Our target is a bacterial mercury transporter, or possibly one domain of it: MTAIKVEGMSCEHCVQSVTKALESIPGLENIHVDLQKKQAQFTAKGPISMDLVHQAIRKIGFESSDMDS

Our starting binder is this nanobody: QLQLVESGGGLVQAGGSLRLSCTASGRADNMGWFRQGPGKEREFVALIGWSSGRTYYADSVKGRFTISRDNAKNTLYLQMNSLKSEDTAVYYCAAYLWDDSSLGFTVYWGKGTRVTVSS

Backbone model:
């Protein structure tokens, strides 16, 4: 299970947009976006390019960063 | 339509080296290499992130393979060292392109280049 921070989501439409963008990344599974926690969580079938994850979220207008804080 | 052409495959002795190339017909957001061995499923080998330059490798190739890109030639490379018989496969170039209309990535594949490692 991998989690990331997603800032800028304000409604369920934002959650749907982030979910769809992440679904386009090959190998990502079990995607769950949590508006209250400002997080997206997912699993993968092998190494994930976090560049692709962060790029997808930033392309639709939100901030994306790793959880190590 | 993005087109990808691989080259550099061939026959090599175990312990040897090869360098694969993949020339793209246009820019991609991320590029990588996959491979499919005889009777096996296609598996991930390496990926390079365009904006960060960060590289990702399958555990089976870490320390032996190096992915790189030459912007002037619009070409992706895979330097394969210390080759083993289990590295025998058709190697495919993959390119990830963001599609604003679908708000997601589309993945383009090359036709592949064959690598055979003999013992």
């Amino acid at each position: 299970m991998t989690a990331i921070k997603v800032e800028g989501m304000s409604c369920e439409h934002c959650v749907q947009s982030v979910t769809k963008a992440l679904e386009s990344i090959p190998g990502l599974e079990n995607i769950h976006v949590d508006l209250q926690k400002k997080q997206a969580q997912f699993t993968a079938k092998g190494p994930i390019s976090m560049d692709l994850v962060h790029q997808a979220i930033r392309k639709i207008g939100f901030e994306s960063s790793d959880m190590d804080s | 339509q993005l087109q990808l052409v691989e080259s550099g495959g061939g026959l090599v002795q175990a312990g040897g080296s090869l360098r694969l190339s993949c020339t793209a017909s246009g820019r991609a957001d991320n590029m990588g290499w996959f491979r499919q061995g005889p009777g096996k499923e296609r598996e991930f080998v390496a990926l390079i992130g365009w904006s960060s330059g960060r590289t990702y490798y399958a555990d089976s190739v870490k320390g032996r393979f190096t992915i790189s890109r030459d912007n002037a030639k619009n070409t992706l490379y895979l330097q394969m060292n210390s080759l083993k018989s289990e590295d025998t496969a058709v190697y495919y170039c993959a390119a990830y392109l963001w599609d604003d209309s679908s708000l997601g990535f589309t993945v383009y594949w090359g036709k592949g280049t064959r690598v055979t490692v003999s013992s």

Numbering runs sequentially along each chain, and residues belong to the binder unless I assign them to the target. Every structure and binding effect you'll hear about comes from computational prediction, not laboratory measurement.

The site combines helices and loops. On the target, helical Leu52, Ala56 and Ile60 join loop residues Ile25, Pro26, Pro47 and Ile48 to offer nonpolar surface, alongside polar Ser24, Asp51 and Gln55. The nanobody meets this with Tyr96, Trp98, Leu103, Phe105 and Val107 from its third binding loop. Elsewhere, Asn30 and Leu47 lean on target Leu52, and Tyr56 on target Ile48 and Ser49. This design is our first lead.

## Candidate 1: position 104

For p.Gly104His, the model predicts impaired binding. Gly104 only grazes target Ser24, and with histidine the binder cannot be placed reliably. Perhaps the loop needs glycine's small size or backbone freedom.

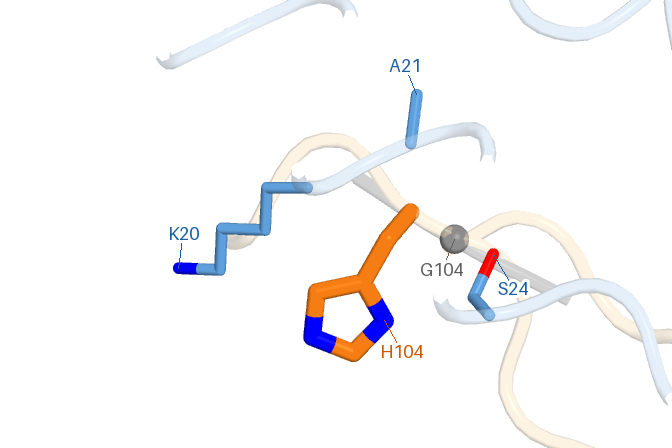
Here is p.Gly104His, with the old residue gray, the new one orange, and target Lys20, Ala21 and Ser24 blue. Throughout, dashed lines are the polar contacts of just the one model drawn; a bond that most other predictions lack is treated as absent in the text.

## Candidate 2: position 98

After p.Trp98Leu, predicted binding is worse than the current lead's. Trp98 lies against target Ala56, Lys59 and Ile60, while the leucine version has no dependable pose. Leucine is probably too small to cover that stretch of helix.

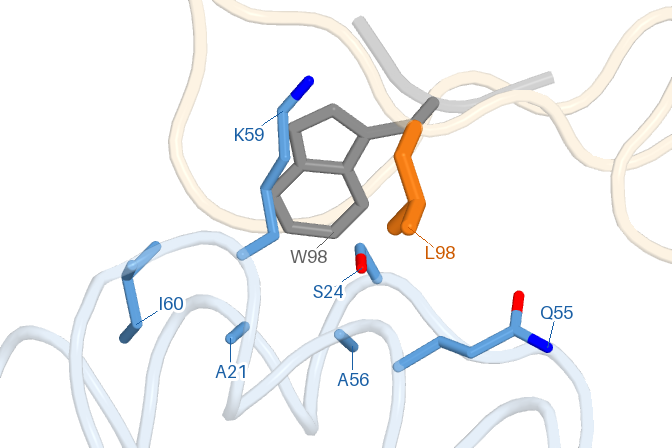
We see p.Trp98Leu with target Ala21, Ser24, Gln55, Ala56, Lys59 and Ile60.

## Candidate 3: positions 30, 103 and 105

If we introduce p.Asn30Phe/p.Leu103Gln/p.Phe105Tyr, the target is predicted to find a tighter partner. Phe30 trades a hydrogen bond to target Gln55 for packing across target Asp51, Leu52 and Gln55. Gln103 touches target Ile60, as leucine did. Tyr105 keeps most of the ring's packing and adds hydrogen bonds to the target's Gln55 and Leu52 backbone. Tyr56 also gains a hydrogen bond to target Asp51, while Leu47 leaves target Ser49. We can't apportion the credit, and all three mutations enter the current lead.

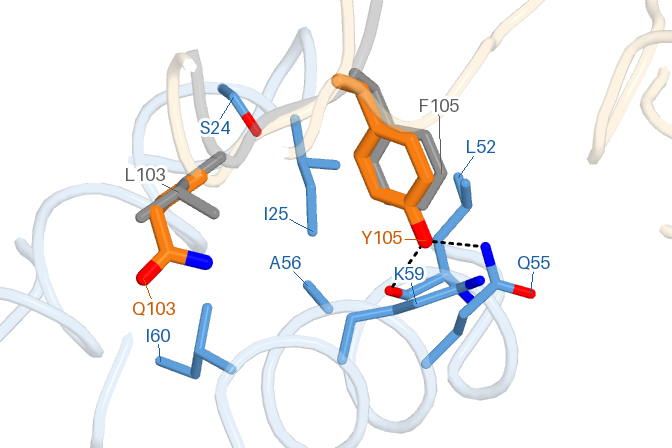
Around p.Phe105Tyr/p.Leu103Gln are target Ser24, Ile25, Leu52, Gln55, Ala56, Lys59 and Ile60.

## Candidate 4: positions 29, 102 and 105

Model output for p.Asp29Ser/p.Ser102Thr/p.Tyr105Leu: severely impaired binding. In the current lead, Asp29 rests on target Gln55, Ser102 brushes target Lys20, and Tyr105 both packs and hydrogen-bonds. No trustworthy pose remains afterwards. I suspect the lost tyrosine, though it isn't changed alone.

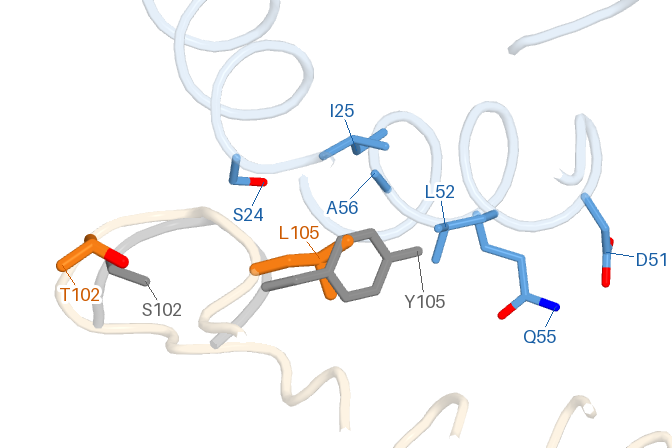
Here is p.Tyr105Leu/p.Ser102Thr with target Ser24, Ile25, Asp51, Leu52, Gln55 and Ala56.

## Candidate 5: position 102

After p.Ser102Ala, computed binding is about on par with the current lead's. Either residue merely skims target Lys20, so the hydroxyl seems to contribute little. We keep serine.

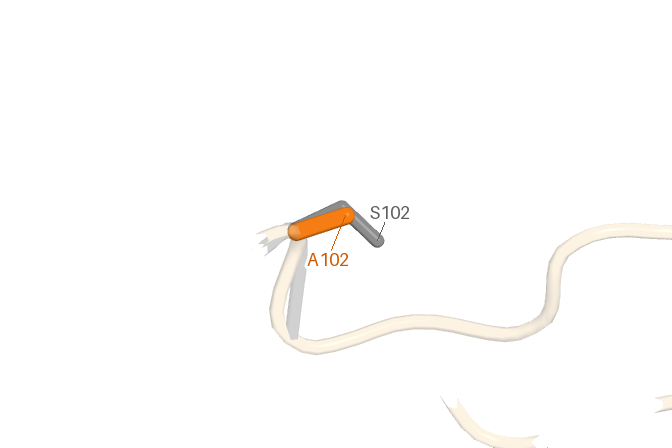
This is p.Ser102Ala, with no target residue near enough to draw.

## Candidate 6: position 30

With p.Phe30Thr built in, the target is expected to find a looser partner. Threonine keeps target Leu52 but loses target Asp51 and Gln55. Its neighbours adjust: Ser52 replaces Tyr56 in hydrogen-bonding to target Asp51, Asp29 bonds to target Gln55, and Leu47 leaves target Leu52. The new bonds apparently don't make up for the ring.

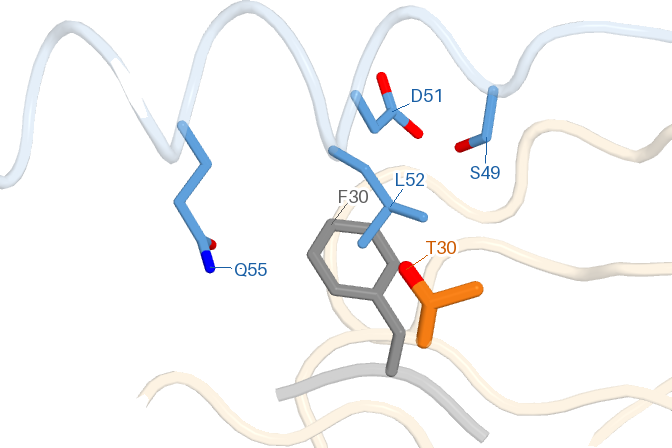
We see p.Phe30Thr beside target Ser49, Asp51, Leu52 and Gln55.

## Candidate 7: position 30

For p.Phe30Asn, the model predicts impaired binding. The original asparagine now reaches only target Leu52, although Ser52 gains a hydrogen bond to target Asp51. This reversal isolates one mutation from candidate 3: Phe30 helps in its own right, plausibly through broader packing.

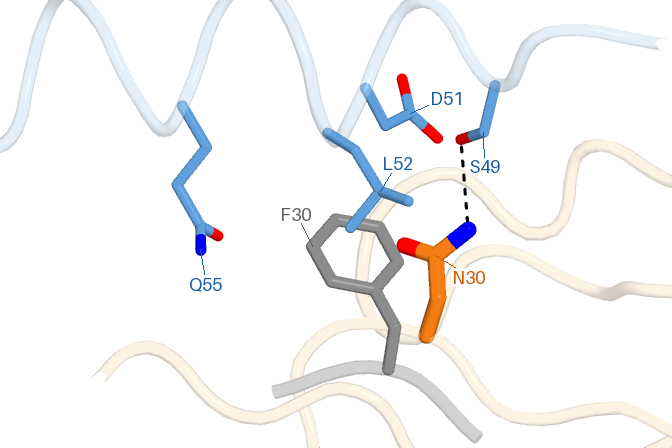
Here is p.Phe30Asn beside target Ser49, Asp51, Leu52 and Gln55.

## Candidate 8: positions 47, 98 and 105

After p.Leu47Ile/p.Trp98Phe/p.Tyr105Leu, predicted binding is far worse than the current lead's. Leu47 and Tyr105 normally meet target Leu52, and Trp98 covers the same helix further along. The variant finds no convincing placement. Shrinking two aromatic residues together may remove too much contact surface.

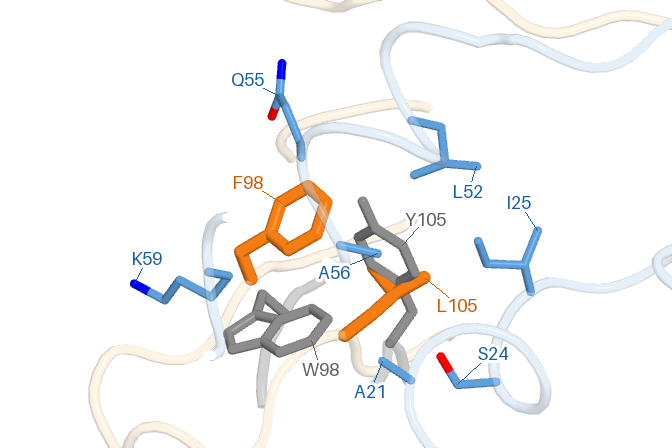
Around p.Tyr105Leu/p.Trp98Phe are target Ala21, Ser24, Ile25, Leu52, Gln55, Ala56 and Lys59.

## Candidate 9: positions 30, 103 and 106

If we make p.Phe30Asn/p.Gln103Leu/p.Thr106Pro, the predicted result is a much looser partner. We give up the useful Phe30 ring and change the residue touching target Ile60, and the pose becomes uncertain. Thr106 has no consistent target contact, but proline restricts the backbone and might displace neighbouring Tyr105.

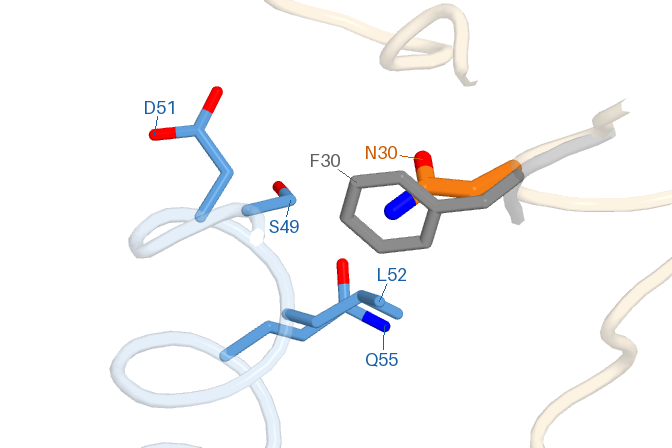
This shows p.Phe30Asn, overlaid on the earlier design's pose, with target Ser49, Asp51, Leu52 and Gln55.

## Candidate 10: position 30

Model output for p.Phe30Tyr: impaired binding. Tyrosine adds a hydrogen bond to target Asp51 but stops packing against target Gln55. Meanwhile, Tyr56 loses its bond to target Asp51, Tyr105 its bond to the target's Leu52 backbone, and Leu47 its contact with that leucine. Accommodating the hydroxyl seems to cost more than it earns.

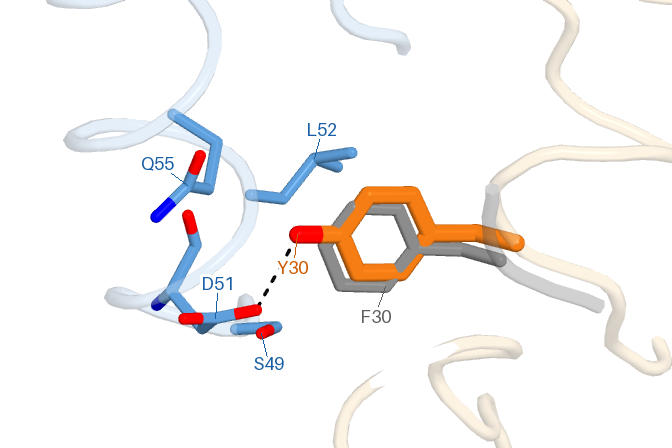
We see p.Phe30Tyr with target Ser49, Asp51, Leu52 and Gln55.

## Candidate 11: positions 98, 103 and 107

After p.Trp98Phe/p.Gln103Asp/p.Val107Thr, modelled binding is worse than the current lead's. Phe98 still meets target Ala56, Lys59 and Ile60, Asp103 meets target Ile60, and Thr107 meets target Pro26. With the partners unchanged, the contacts don't explain the loss.

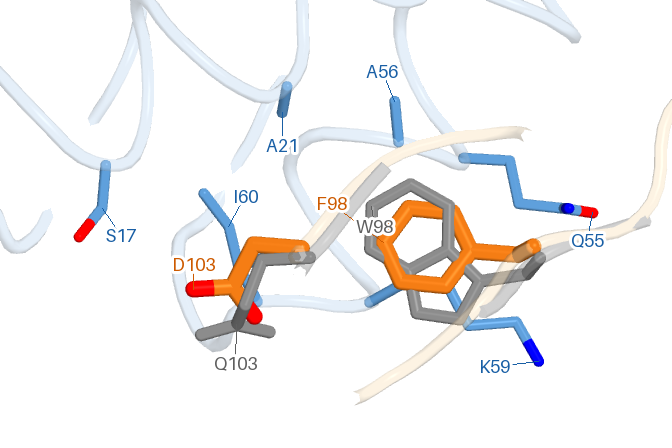
Here is p.Trp98Phe/p.Gln103Asp with target Ser17, Ala21, Gln55, Ala56, Lys59 and Ile60.

## Candidate 12: position 103

Put in p.Gln103Glu, and the target is predicted to find an essentially unchanged partner. Glutamate has nearly glutamine's shape and likewise rests on target Ile60, so the charge appears tolerated. We keep glutamine.

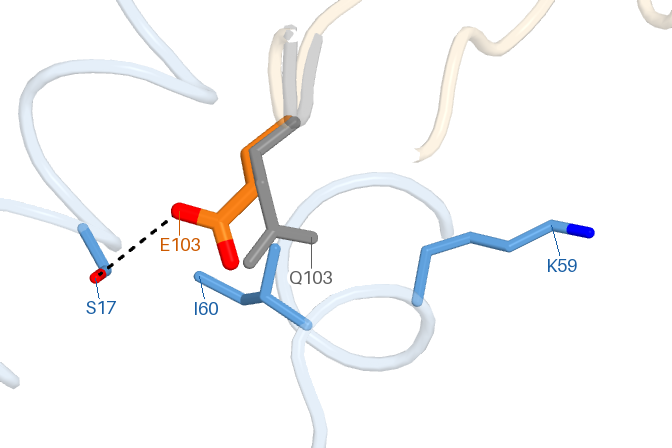
This is p.Gln103Glu near target Ser17, Lys59 and Ile60.

## Candidate 13: position 47

For p.Leu47Val, the model predicts improved binding. The shorter side chain gives up target Leu52 and only grazes target Ser49. Tyr56 leaves target Asp51 and gains packing against target Pro47 and Ile48, while Tyr105 loses its hydrogen bond to target Gln55. Trimming this residue may let Tyr56 settle onto the target's loop. Val47 joins the current lead.

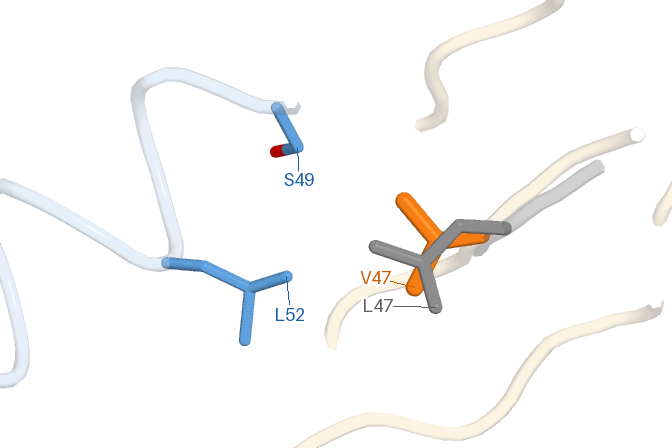
We see p.Leu47Val near target Ser49 and Leu52.

## Candidate 14: positions 47, 103 and 105

After p.Val47Leu/p.Gln103Glu/p.Tyr105Phe, predicted binding is far worse than the current lead's. Restoring Leu47 reverses the last gain, and Tyr56 withdraws from target Pro47 and Ile48. Phe105 keeps the ring contacts but loses the hydrogen bond to the target's Leu52 backbone. Glu103 still touches target Ile60 and was neutral alone, so I suspect the other two mutations.

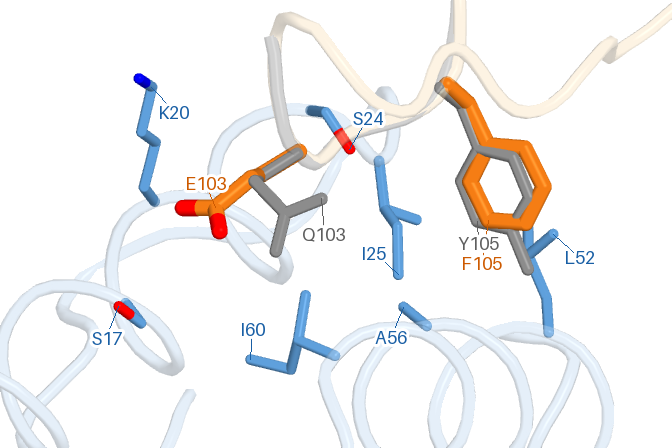
Around p.Tyr105Phe/p.Gln103Glu are target Ser17, Lys20, Ser24, Ile25, Leu52, Ala56 and Ile60.

## Candidate 15: position 56

If we introduce p.Tyr56Phe, the target is expected to find a tighter partner. Both rings lie against target Pro47, Ile48 and Ser49, so the contacts offer no explanation. Possibly phenylalanine avoids the cost of stripping water from an unpaired hydroxyl. We carry Phe56 forward.

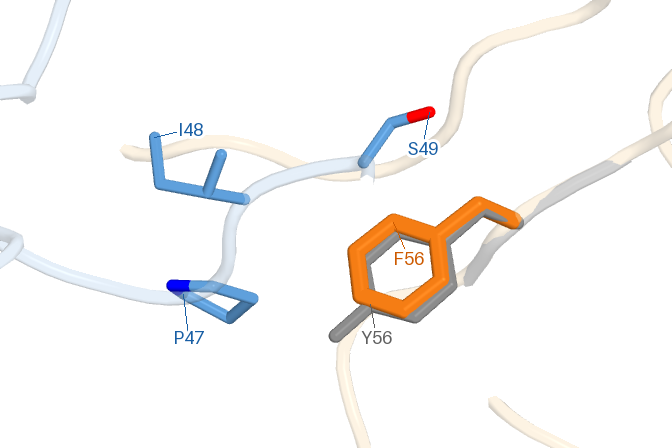
Here is p.Tyr56Phe beside target Pro47, Ile48 and Ser49.

## Candidate 16: positions 54, 102 and 103

Model output for p.Arg54Ser/p.Ser102Lys/p.Gln103Phe: impaired binding. Arg54 packs against target Asp51 and forms a salt bridge with it, whereas serine offers just a hydrogen bond. Lys102, like serine, scarcely reaches target Lys20. Phe103 keeps target Ile60 and adds a hydrogen bond between its backbone and that of target Ala21. Losing the salt bridge may outweigh that addition.

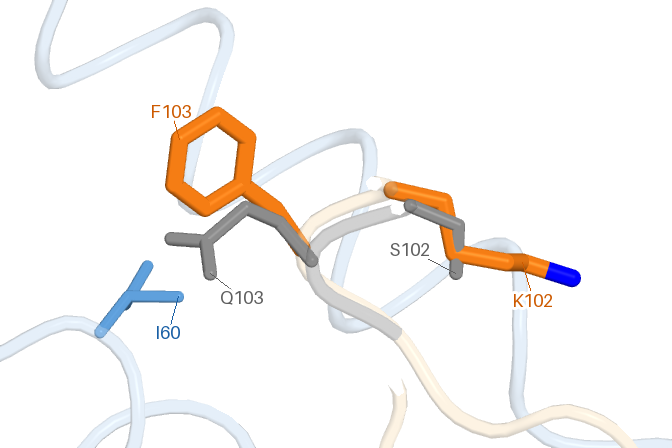
This is p.Gln103Phe/p.Ser102Lys with target Ile60.

## What this target wants

Our best design is candidate 15, carrying p.Asn30Phe/p.Leu47Val/p.Tyr56Phe/p.Leu103Gln/p.Phe105Tyr. Its interface is confidently modelled, and it is predicted to bind far better than the start.

Here is its sequence: QLQLVESGGGLVQAGGSLRLSCTASGRADFMGWFRQGPGKEREFVAVIGWSSGRTFYADSVKGRFTISRDNAKNTLYLQMNSLKSEDTAVYYCAAYLWDDSSQGYTVYWGKGTRVTVSS

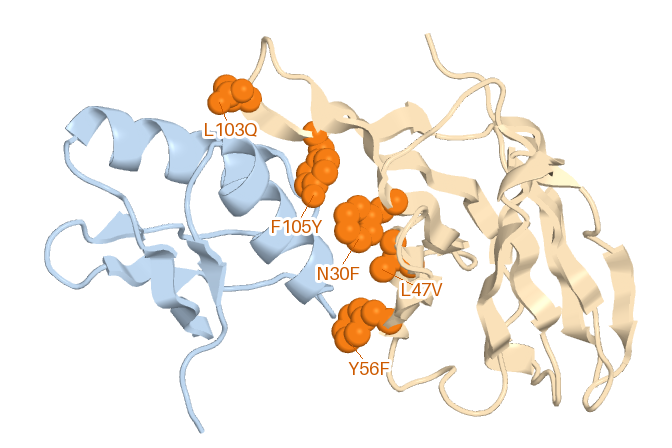
The whole complex shows the target in pale blue, the binder in pale orange, and side chains changed from the start as orange spheres.

The predictions favor aromatic coverage of the target's helix: Phe30 over target Asp51, Leu52 and Gln55, and Trp98 over target Ala56, Lys59 and Ile60. Between them, Tyr105 packs against target Ile25, Leu52 and Ala56 and hydrogen-bonds to the target's backbone, although its contribution is never isolated.

At the target's loop, they favor a plain phenyl ring at binder position 56 and compact valine at 47. Phe44 covers target Pro47, Tyr96 and Val107 cover target Pro26, and Arg54 and Glu41 form salt bridges with target Asp51 and Lys45, respectively. Binder position 102 tolerates alanine, and 103 glutamate.

Finally, the predictions argue against shrinking Trp98, putting a smaller or more polar residue in place of Phe30, or swapping Gly104 for histidine. More tentatively, since these mutations come only in combinations, they advise against replacing Tyr105 or Arg54, or placing proline at binder position 106.